# Fitting a nanobody to a helix and loop of an ArsR family regulator

The surface covered by this nanobody lay on an ArsR family transcriptional regulator from Haloplanus litoreus. It centred on a helix bearing both charged and nonpolar side chains, and on an adjoining stretch of loop and short helix with backbone groups open to hydrogen bonding.

Target sequence: MTRPRRPLGRALDAVGDPLRRRVLLALLEHGPDAASGVDAEAVAPSTADPDQLTTSLVHVHLPKLSDLGYVRWDRETTYVRRGPAFSEVAPLVRLLHDHRTDLPYAWP

Starting nanobody: QVQLVESGGGLVQPRGSLRLSCAASGFTIRIYSMSWYRQAPGKEREMVSTIDGLGDSTNYSDSVKGRFTISRDNAKNTVYLHMNSLKPEDTAVYYCNAVGGKRTPWGQGTQVTVSS

The predicted pose of the binder on its target:
């Protein structure tokens, strides 16, 4: 059993990984009314190893985002939609994206 | 109807330049990484260059690095491949498509021929 965290702590944890940031940013940019959702593999960096990418998405990142309520995920695919708690993390993703040119690091 | 249309190919002399265009319709390229591929006669289609959808990174195969430049214009829903210092080995049909996941149907491609 994990300890409950404050909403900011949960959101910061979610954006701590590049793949999770890419998934969340893609969902933000795709919009709330998109019927189709987003293929999480399609938003990966161009240098990602396809087999390692699929393994990490399916076994680590998408389950984590789904457990936080940030995404809804069909486990037979890498296809994702905004989850019921997406509004908790969306402002953080938007803030970082809007100020990305101020960051000393690559974004997302 | 989801469609990708490649254009800008042609016959060019060695060390020449071309700019290829890939216009997408029926979906937006905004969030997707997009790649150029090429297929020479009797060979399998190979990746040439990729441009990130969400970040600022580009990637190139070793055979084209330093000579080709990929770019995108999200407002025009179009990806470009600027090809410089062309060699006969670059002769192929060039295609674009989305990277990963489900891909759009392949377009007709655009023929690039570099004379010897």
């Amino acid at each position: 059993m994990t300890r409950p965290r404050r909403p900011l702590g949960r959101a910061l944890d979610a954006v701590g990984d590049p793949l999770r940031r890419r998934v969340l940013l893609a969902l933000l940019e795709h919009g709330p009314d998109a019927a189709s959702g987003v293929d999480a593999e399609a938003v990966a960096p161009s240098t990602a190893d396809p087999d390692q990418l699929t393994t990490s998405l399916v076994h680590v990142h998408l389950p984590k985002l789904s457990d936080l309520g940030y995404v809804r995920w069909d486990r037979e695919t890498t296809y994702v939609r905004r989850g019921p708690a997406f509004s908790e993390v969306a402002p953080l993703v938007r803030l970082l994206h809007d100020h990305r040119t101020d960051l000393p690091y690559a974004w997302p | 109807q989801v469609q990708l249309v490649e254009s800008g190919g042609g016959l060019v002399q060695p060390r020449g330049s071309l700019r290829l265009s890939c216009a997408a319709s029926g979906f937006t390229i905004r969030i997707y990484s997009m790649s150029w591929y090429r297929q020479a006669p009797g060979k399998e289609r190979e990746m040439v260059s990729t441009i990130d959808g969400l970040g600022d990174s580009t990637n190139y195969s070793d055979s084209v690095k330093g000579r080709f430049t990929i770019s995108r214009d999200n407002a025009k829903n179009t990806v470009y491949l600027h090809m410089n210092s062309l060699k006969p080995e670059d002769t192929a049909v060039y295609y674009c498509n989305a990277v990963g996941g489900k891909r759009t149907p392949w377009g007709q491609g655009t023929q690039v021929t570099v004379s010897s």

Structures and changes in binding alike came from computer prediction, with nothing measured at the bench. Residues are numbered sequentially along each chain, without an antibody scheme.

In the binder's CDR1 loop, Arg30 began with a salt bridge to target Glu29, Ile31 rested on target Ala26 and Val38, Tyr32 lay against target Ala42, and Ser33 hydrogen-bonded to the backbone of target Ala44. In CDR2, Thr50 met target Ser46, Asp52 formed a salt bridge with target Arg22, and Leu54 covered target Arg22 and Leu25. Each round mutated the best binder so far, called the template.

## CDR1, CDR2 and the target from Arg22 to Ser46

Round 1 changed Ser33 to Tyr and Leu54 to Gln, for a large predicted loss. The serine had bonded to the backbone of target Ala44, and the leucine had covered target Arg22 and Leu25. The variant could not be placed reliably, so its contacts were unknown. A tyrosine ring may have been too bulky so near the target backbone, but the mutations were not separated.

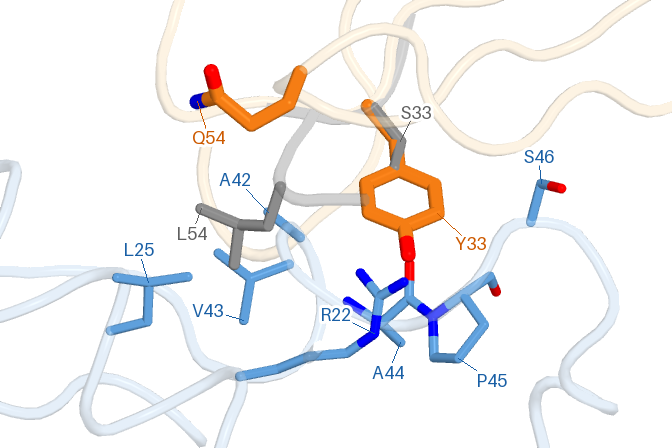
Ser33 to Tyr and Leu54 to Gln, laid onto the template's pose, with old side chains gray, new ones orange and target residues, including Arg22, Leu25 and Ala44, blue. Throughout, dashed lines are the polar contacts of just the one model drawn; a bond that most other predictions lack is treated as absent in the text.

Round 2 combined Ser57 to Tyr in CDR2 with Gly100 to Ser in CDR3, and the calculation strongly disfavored it. The original residues had only grazed target Ser46 and Glu41, respectively. No dependable pose emerged, and those marginal contacts did not explain the loss.

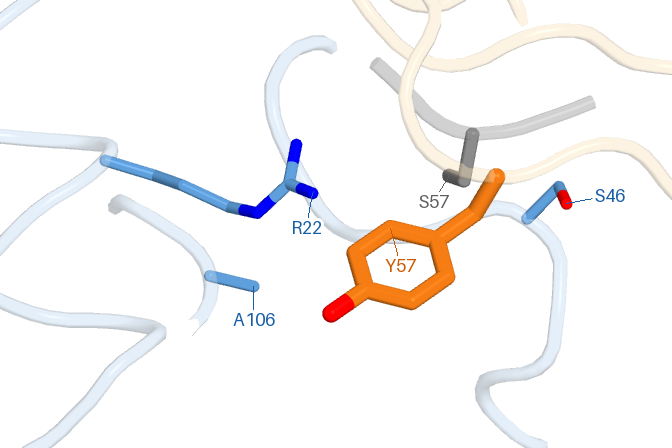
Ser57 to Tyr, with target Arg22, Ser46 and Ala106.

In round 3, Ile31 to Val was predicted to be beneficial. The isoleucine had leaned on target Ala26 and Val38, whereas the valine met Ala26 and Val43. Valine keeps a branched, nonpolar shape with one carbon fewer, which perhaps seated it better on this small hydrophobic patch. The variant became the template.

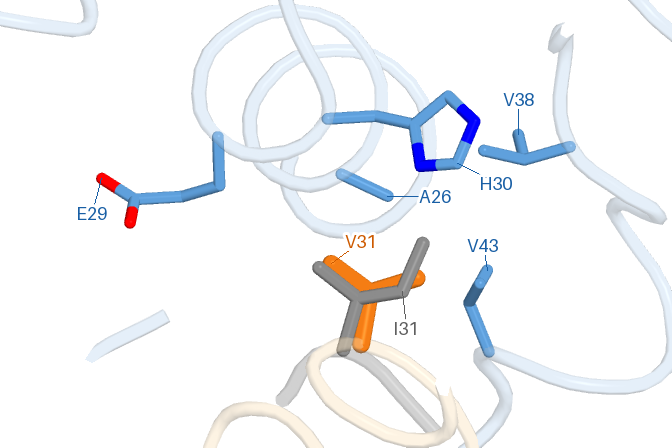
Ile31 to Val, with target Ala26, Val38 and Val43.

Round 4 changed Val31 to Phe, Thr50 to His and Leu54 to Tyr, a set predicted to be severely damaging. In the template, these positions had touched target Ala26 and Val43, target Ser46, and the patch around target Leu25, respectively. Introducing rings at all these occupied sites plausibly crowded the interface, although there was no trustworthy pose to confirm it.

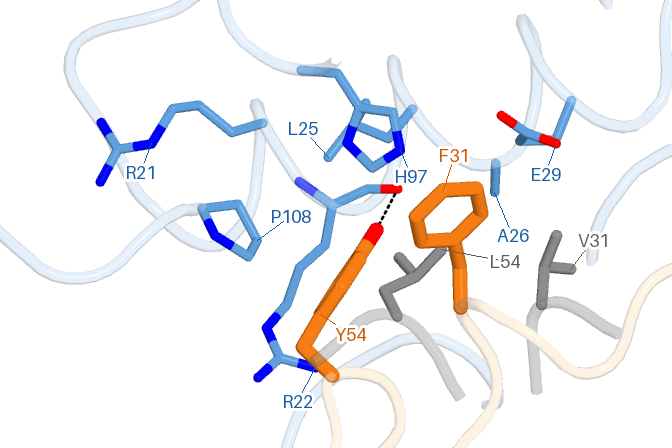
Leu54 to Tyr and Val31 to Phe, with target Arg22, Leu25, Ala26 and Glu29.

Round 5 brought Tyr32 to Leu, Ser33 to Asn and Gly55 to Val, and yielded a predicted gain. Leu32 gave up the tyrosine's close packing and its bond to the backbone of target Asp39. Asn33 kept the serine's backbone bonds with target Ala42 and Ala44 and added a side-chain bond to the Ala42 backbone. Val55 only brushed target Trp107 and Pro108. Elsewhere, Val31 gained target Glu29 and His30, while Thr50 left target Ser46.

An amide can both donate and accept hydrogen bonds, making Asn33 a plausible contributor, though its share was not isolated. All three mutations were carried forward.

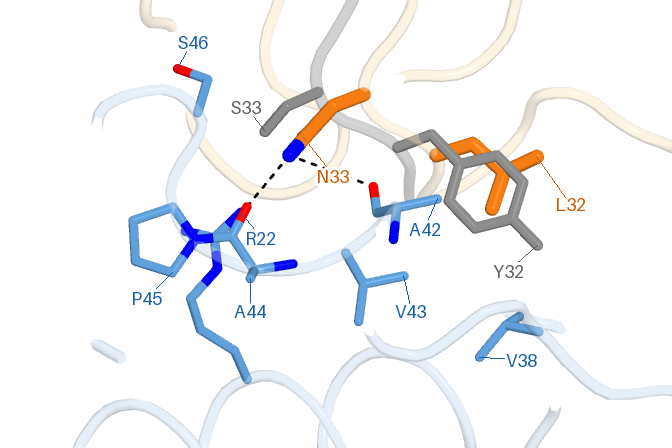
Ser33 to Asn and Tyr32 to Leu, with target Val38, Ala42, Val43 and Ala44.

## CDR3 near target Asp39 and Glu41, with its neighboring loops

Round 6 paired Asp52 to Tyr with Gly100 to Leu and was predicted to be highly deleterious. Tyr52 lay against target Ser46 but lacked the salt bridge to target Arg22. Leu100 pressed on target Glu41 and Pro50, where glycine had made little contact. The added packing apparently could not offset the lost charge pair, the bulk at position 100, or both.

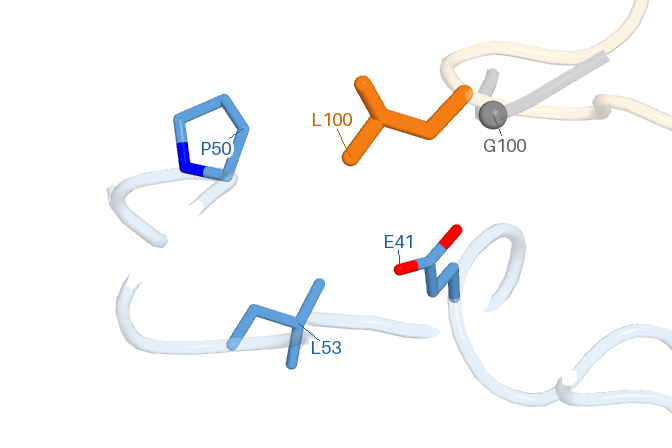
Gly100 to Leu, with target Glu41, Pro50 and Leu53.

Round 7 changed Leu32 to Tyr, Leu54 to Gly and Gly100 to Ser, and the predicted loss was large. Tyr32 recovered its packing and its bond to the backbone of target Asp39, and Asp52 engaged target Ser46. However, Gly54 left target Arg22, Leu25 and Ala26 without the leucine's cover, and Val31 lost target His30. Ser100 remained peripheral. Stripping position 54 was a plausible cost, but Ser100 could also have contributed.

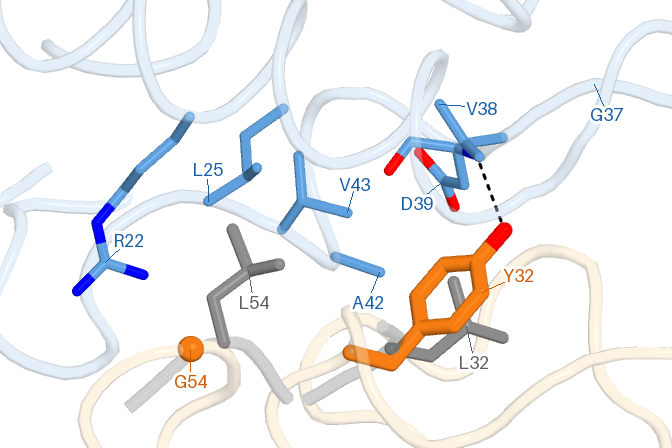
Leu32 to Tyr and Leu54 to Gly, with target Arg22, Leu25, Val38 and Asp39.

Round 8 introduced Val99 to Pro and Thr104 to Ile, and the calculation favored the pair. Pro99 skimmed target Glu41 and Ala42 just as valine had, while Ile104 made a faint new contact with target Asp39. The binder's Lys102 now rested on target Thr77. Since proline restricts the backbone, the benefit may have come from the shape of CDR3. Both mutations entered the template.

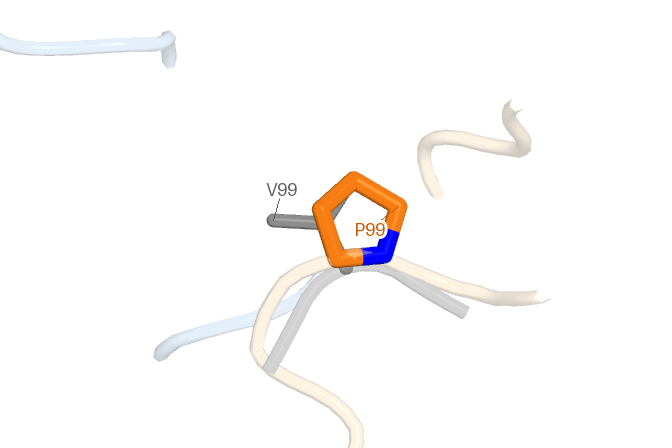
Val99 to Pro, with no target residue near enough to be drawn.

## The target helix from Arg22 to His30

In round 9, Ile29 to Leu with Arg30 to Ser produced a predicted loss. Neither residue at position 29 touched the target consistently. Arg30 by now only grazed target Glu29 and His30, and serine dropped even that. The binder's Thr28 also lost target His30, although Leu32 gained target Val38 and Asp52 bonded to the backbone of target Ser46.

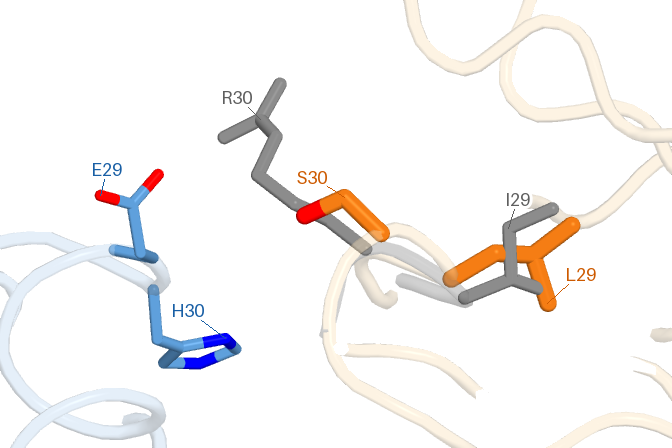
Arg30 to Ser and Ile29 to Leu, with target Glu29 and His30.

Round 10 made Ile29 to Leu alone, which was also disfavored by the calculation. With no stable target contact before or after, the interface offered no explanation, though isoleucine may have supported CDR1 from within. This mutation could therefore have accounted for the previous loss without any harm from Ser30.

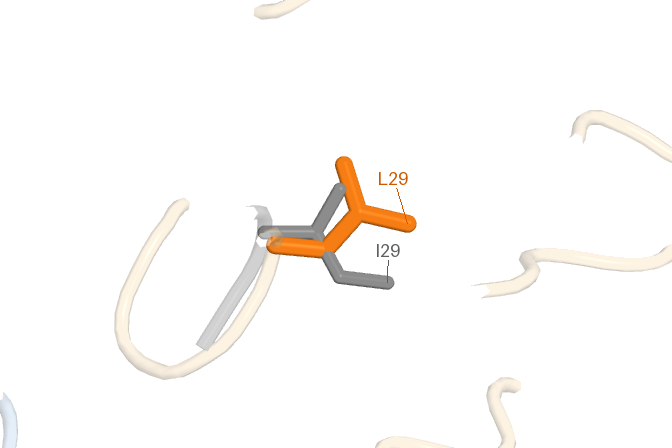
Ile29 to Leu, with no target residue within drawing distance.

Round 11 changed Thr28 to Ala and Asp52 to Asn, which was predicted to be very damaging. Ala28 retained only a trace of the threonine's contact with target His30. Asn52 lost the salt bridge to target Arg22, while Val55 settled against target Pro108. Asparagine resembles aspartate in shape but has no charge, so the result suggested, as in round 6, that the charge mattered. Neither round tested it alone.

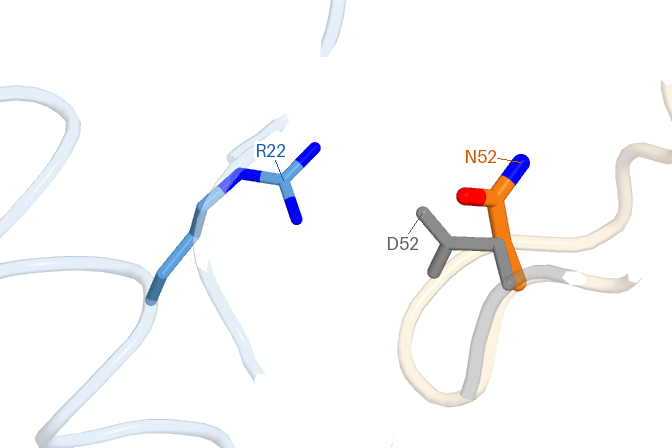
Asp52 to Asn, with target Arg22.

Val31 to Pro, in round 12, was predicted to be deleterious. Proline kept the contact with target Ala26 but lost Glu29, and Thr28 parted from target His30. Proline's ring and missing backbone NH may have distorted CDR1. Asp52 gained hydrogen bonds to target Ser46, showing that extra bonds elsewhere did not guarantee a better design.

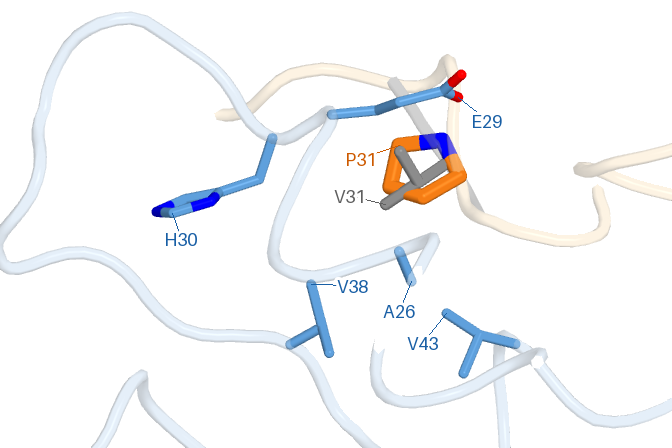
Val31 to Pro, with target Ala26, Glu29 and His30.

Round 13 changed Arg30 to Tyr and was predicted to be neutral. Where arginine had made glancing contacts, tyrosine lay against target Glu29 and His97, hydrogen-bonded to His97, and bonded through its backbone to target His30. Other CDR1 and CDR2 contacts appeared, while Lys102 lost target Thr77. The richer contacts brought no clear advantage, and the template kept Arg30.

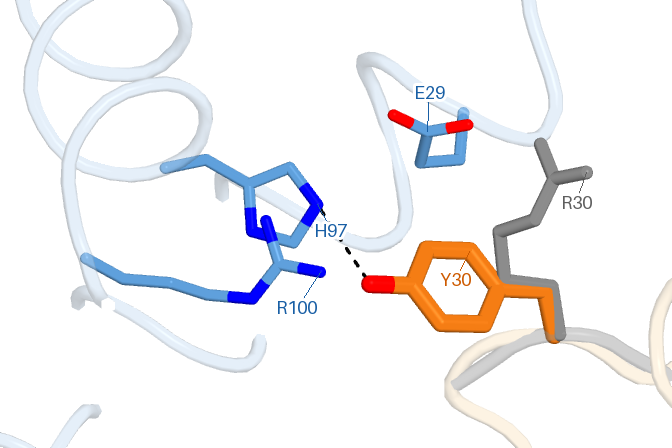
Arg30 to Tyr, with the old binder laid onto the new pose beside target Glu29, His97 and Arg100.

In round 14, Leu54 to Gln was predicted to be tolerated, with no clear change. Glutamine gave up target Leu25 and Ala26 but stayed on target Arg22, bonded to its backbone and reached target Pro108. Asp52 also engaged target Ser46. Polar contacts seemed to compensate for nonpolar ones, which cast suspicion on Tyr33 in round 1, albeit on a different template. Leu54 was retained.

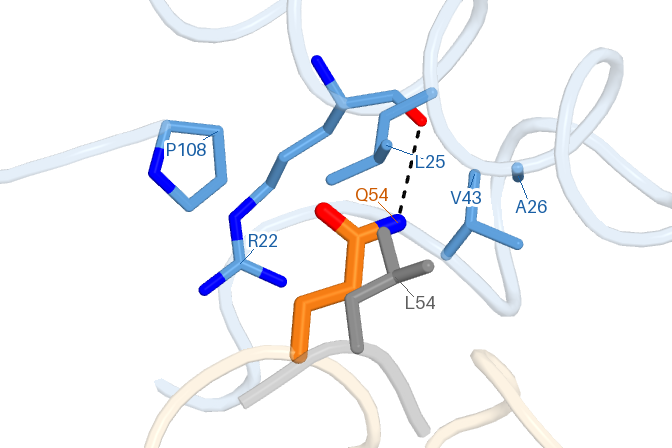
Leu54 to Gln, with target Arg22, Leu25, Ala26 and Pro108.

Round 15 joined Arg30 to Tyr with Val31 to Trp, for a large predicted loss. Tryptophan spread beyond the valine's partners, target Ala26 and Glu29, onto Leu25 and His97. Meanwhile Leu54 lost target Leu25, and Tyr30 merely brushed target His30. Because Tyr30 alone had been neutral, tryptophan was the likely cause, perhaps by displacing its neighbors.

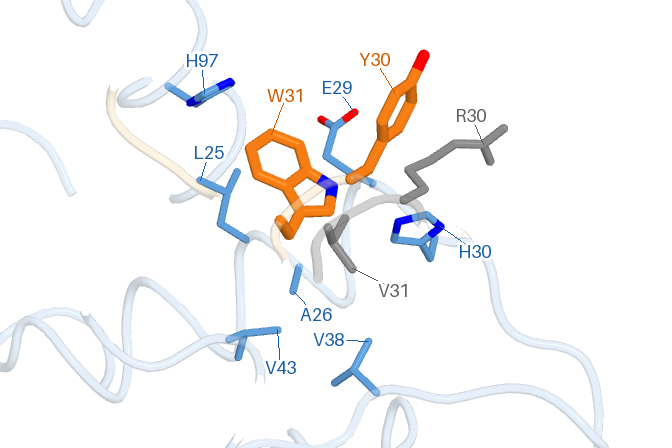
Val31 to Trp and Arg30 to Tyr, with target Leu25, Ala26, Glu29 and His97.

## CDR1 and CDR3 along target Val38 to Ala42

Round 16 changed Arg30 to Ser and Leu32 to Tyr, a pair predicted to be advantageous. Ser30 gave up the arginine's faint contacts. Tyr32 replaced the leucine's light touch with packing against target Val38, Asp39 and Ala42, and hydrogen-bonded to both the backbone and side chain of Asp39. Asp52 added packing and hydrogen bonds with target Ser46.

A ring tipped with a hydroxyl suits such a mixed nonpolar and polar surface, so Tyr32 offered the readier explanation, though it was not tested alone. Both mutations joined the template, reversing one change accepted in round 5.

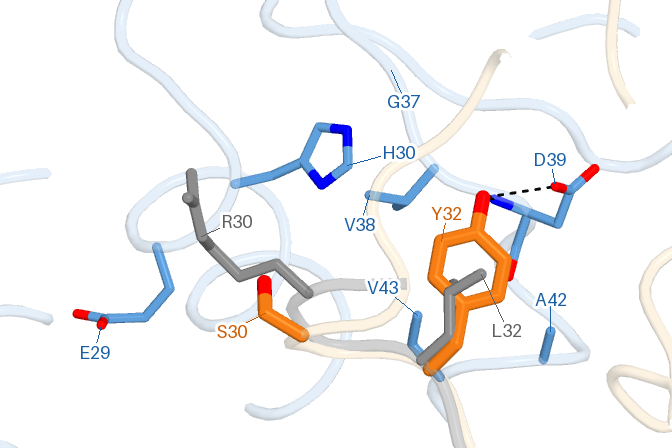
Leu32 to Tyr and Arg30 to Ser, with target Glu29, His30, Val38, Asp39 and Ala42.

Round 17 combined Tyr32 to Ser, Pro99 to Tyr and Ile104 to His, and was heavily disfavored by the calculation. Ser32 kept only slight contact with target Ala42, and Asn33 lost its side-chain bond to that residue's backbone. Tyr99 bonded to the backbone of target Ser46, His104 bonded to target Asp39 and Tyr79, and Lys102 paired with target Asp51. These additions apparently could not replace the CDR1 contacts or the proline's rigidity.

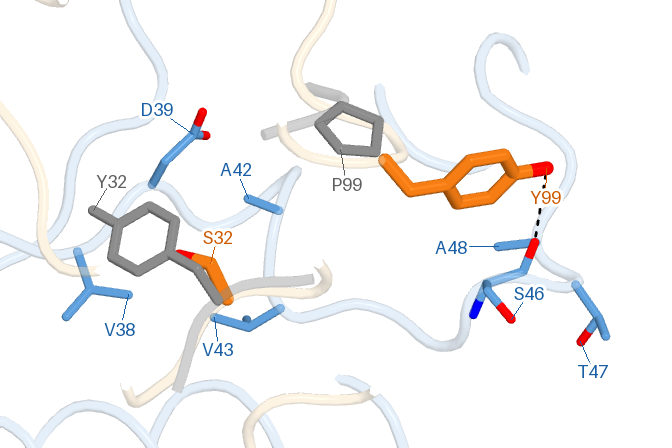
Tyr32 to Ser and Pro99 to Tyr, with target Val38, Asp39, Ala42 and Ser46.

Gly100 to Ala, in round 18, gave a predicted loss. Alanine sat more firmly against target Glu41 than glycine had, but packing disappeared between Asp52 and target Ser46 and between Lys102 and target Thr77. That a single methyl group was unwelcome suggested either tight space or a backbone shape best suited to glycine.

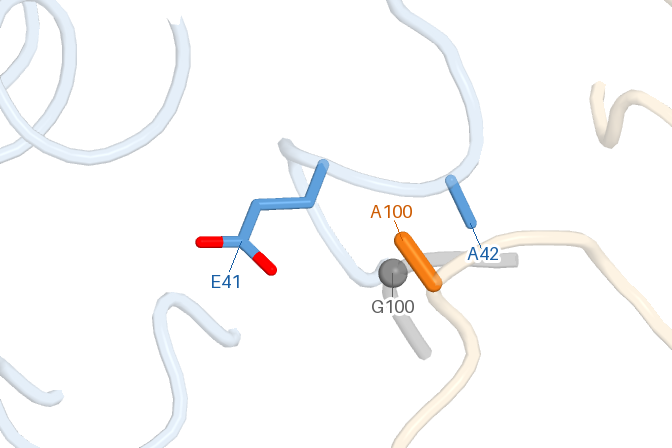
Gly100 to Ala, with target Glu41 and Ala42.

Round 19 changed Tyr32 to Leu and Gly100 to Glu, and was predicted to be strongly deleterious. Leucine lost the hydrogen bonds to target Asp39 and most of the packing. Glu100 put a negative charge beside target Glu41, where repulsion was likely. The binder's Arg103 also lost its salt bridge to target Asp39, Lys102 left target Thr77, and Asp52 lost its bond to the side chain of target Ser46.

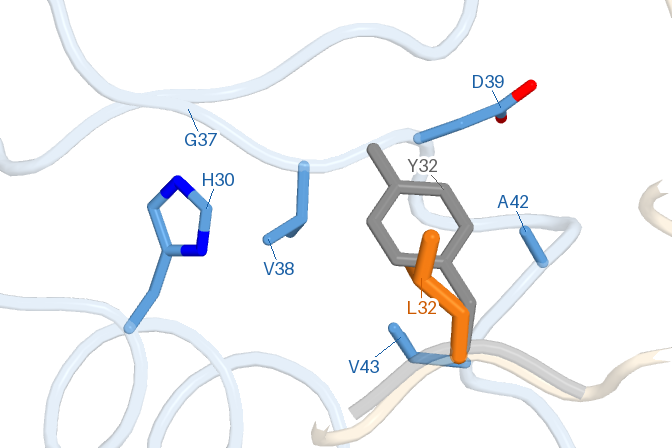
Tyr32 to Leu, with target Val38, Asp39, Ala42 and Val43.

## The interface as a whole

The best design was the template from round 16, a large predicted gain over the start with a confidently modelled interface. It carried Arg30 to Ser, Ile31 to Val, Ser33 to Asn, Gly55 to Val, Val99 to Pro and Thr104 to Ile.

Final nanobody: QVQLVESGGGLVQPRGSLRLSCAASGFTISVYNMSWYRQAPGKEREMVSTIDGLVDSTNYSDSVKGRFTISRDNAKNTVYLHMNSLKPEDTAVYYCNAPGGKRIPWGQGTQVTVSS

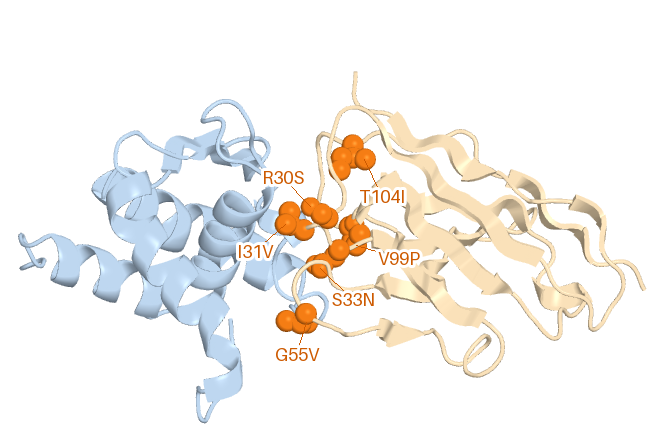
The whole final complex, with the target pale blue, the binder pale orange and side chains that differ from the start as orange spheres.

In CDR1, the predictions favored a small branched Val31 on target Ala26, an aromatic, hydrogen-bonding Tyr32 across target Val38, Asp39 and Ala42, and a compact polar Asn33 against the backbone of target Ala42 and Ala44. In CDR2, they favored an acidic Asp52 serving target Arg22 and Ser46, with leucine or glutamine at position 54 to meet the helix. In CDR3, the basic Lys102 and Arg103, never mutated, formed salt bridges with target Glu41 and Asp39, in a loop that was favored with Pro99 and Ile104 together.

Binder position 30 accepted varied side chains, but the calculation disfavored leucine at 29 and proline at 31. Designs with large rings at 31, no negative charge at 52 or no side chain at 54 also fared poorly, though each carried other mutations. Every variant that replaced Gly100 was disfavored, so the predictions supported keeping glycine beside target Glu41 and avoiding bulk or negative charge there.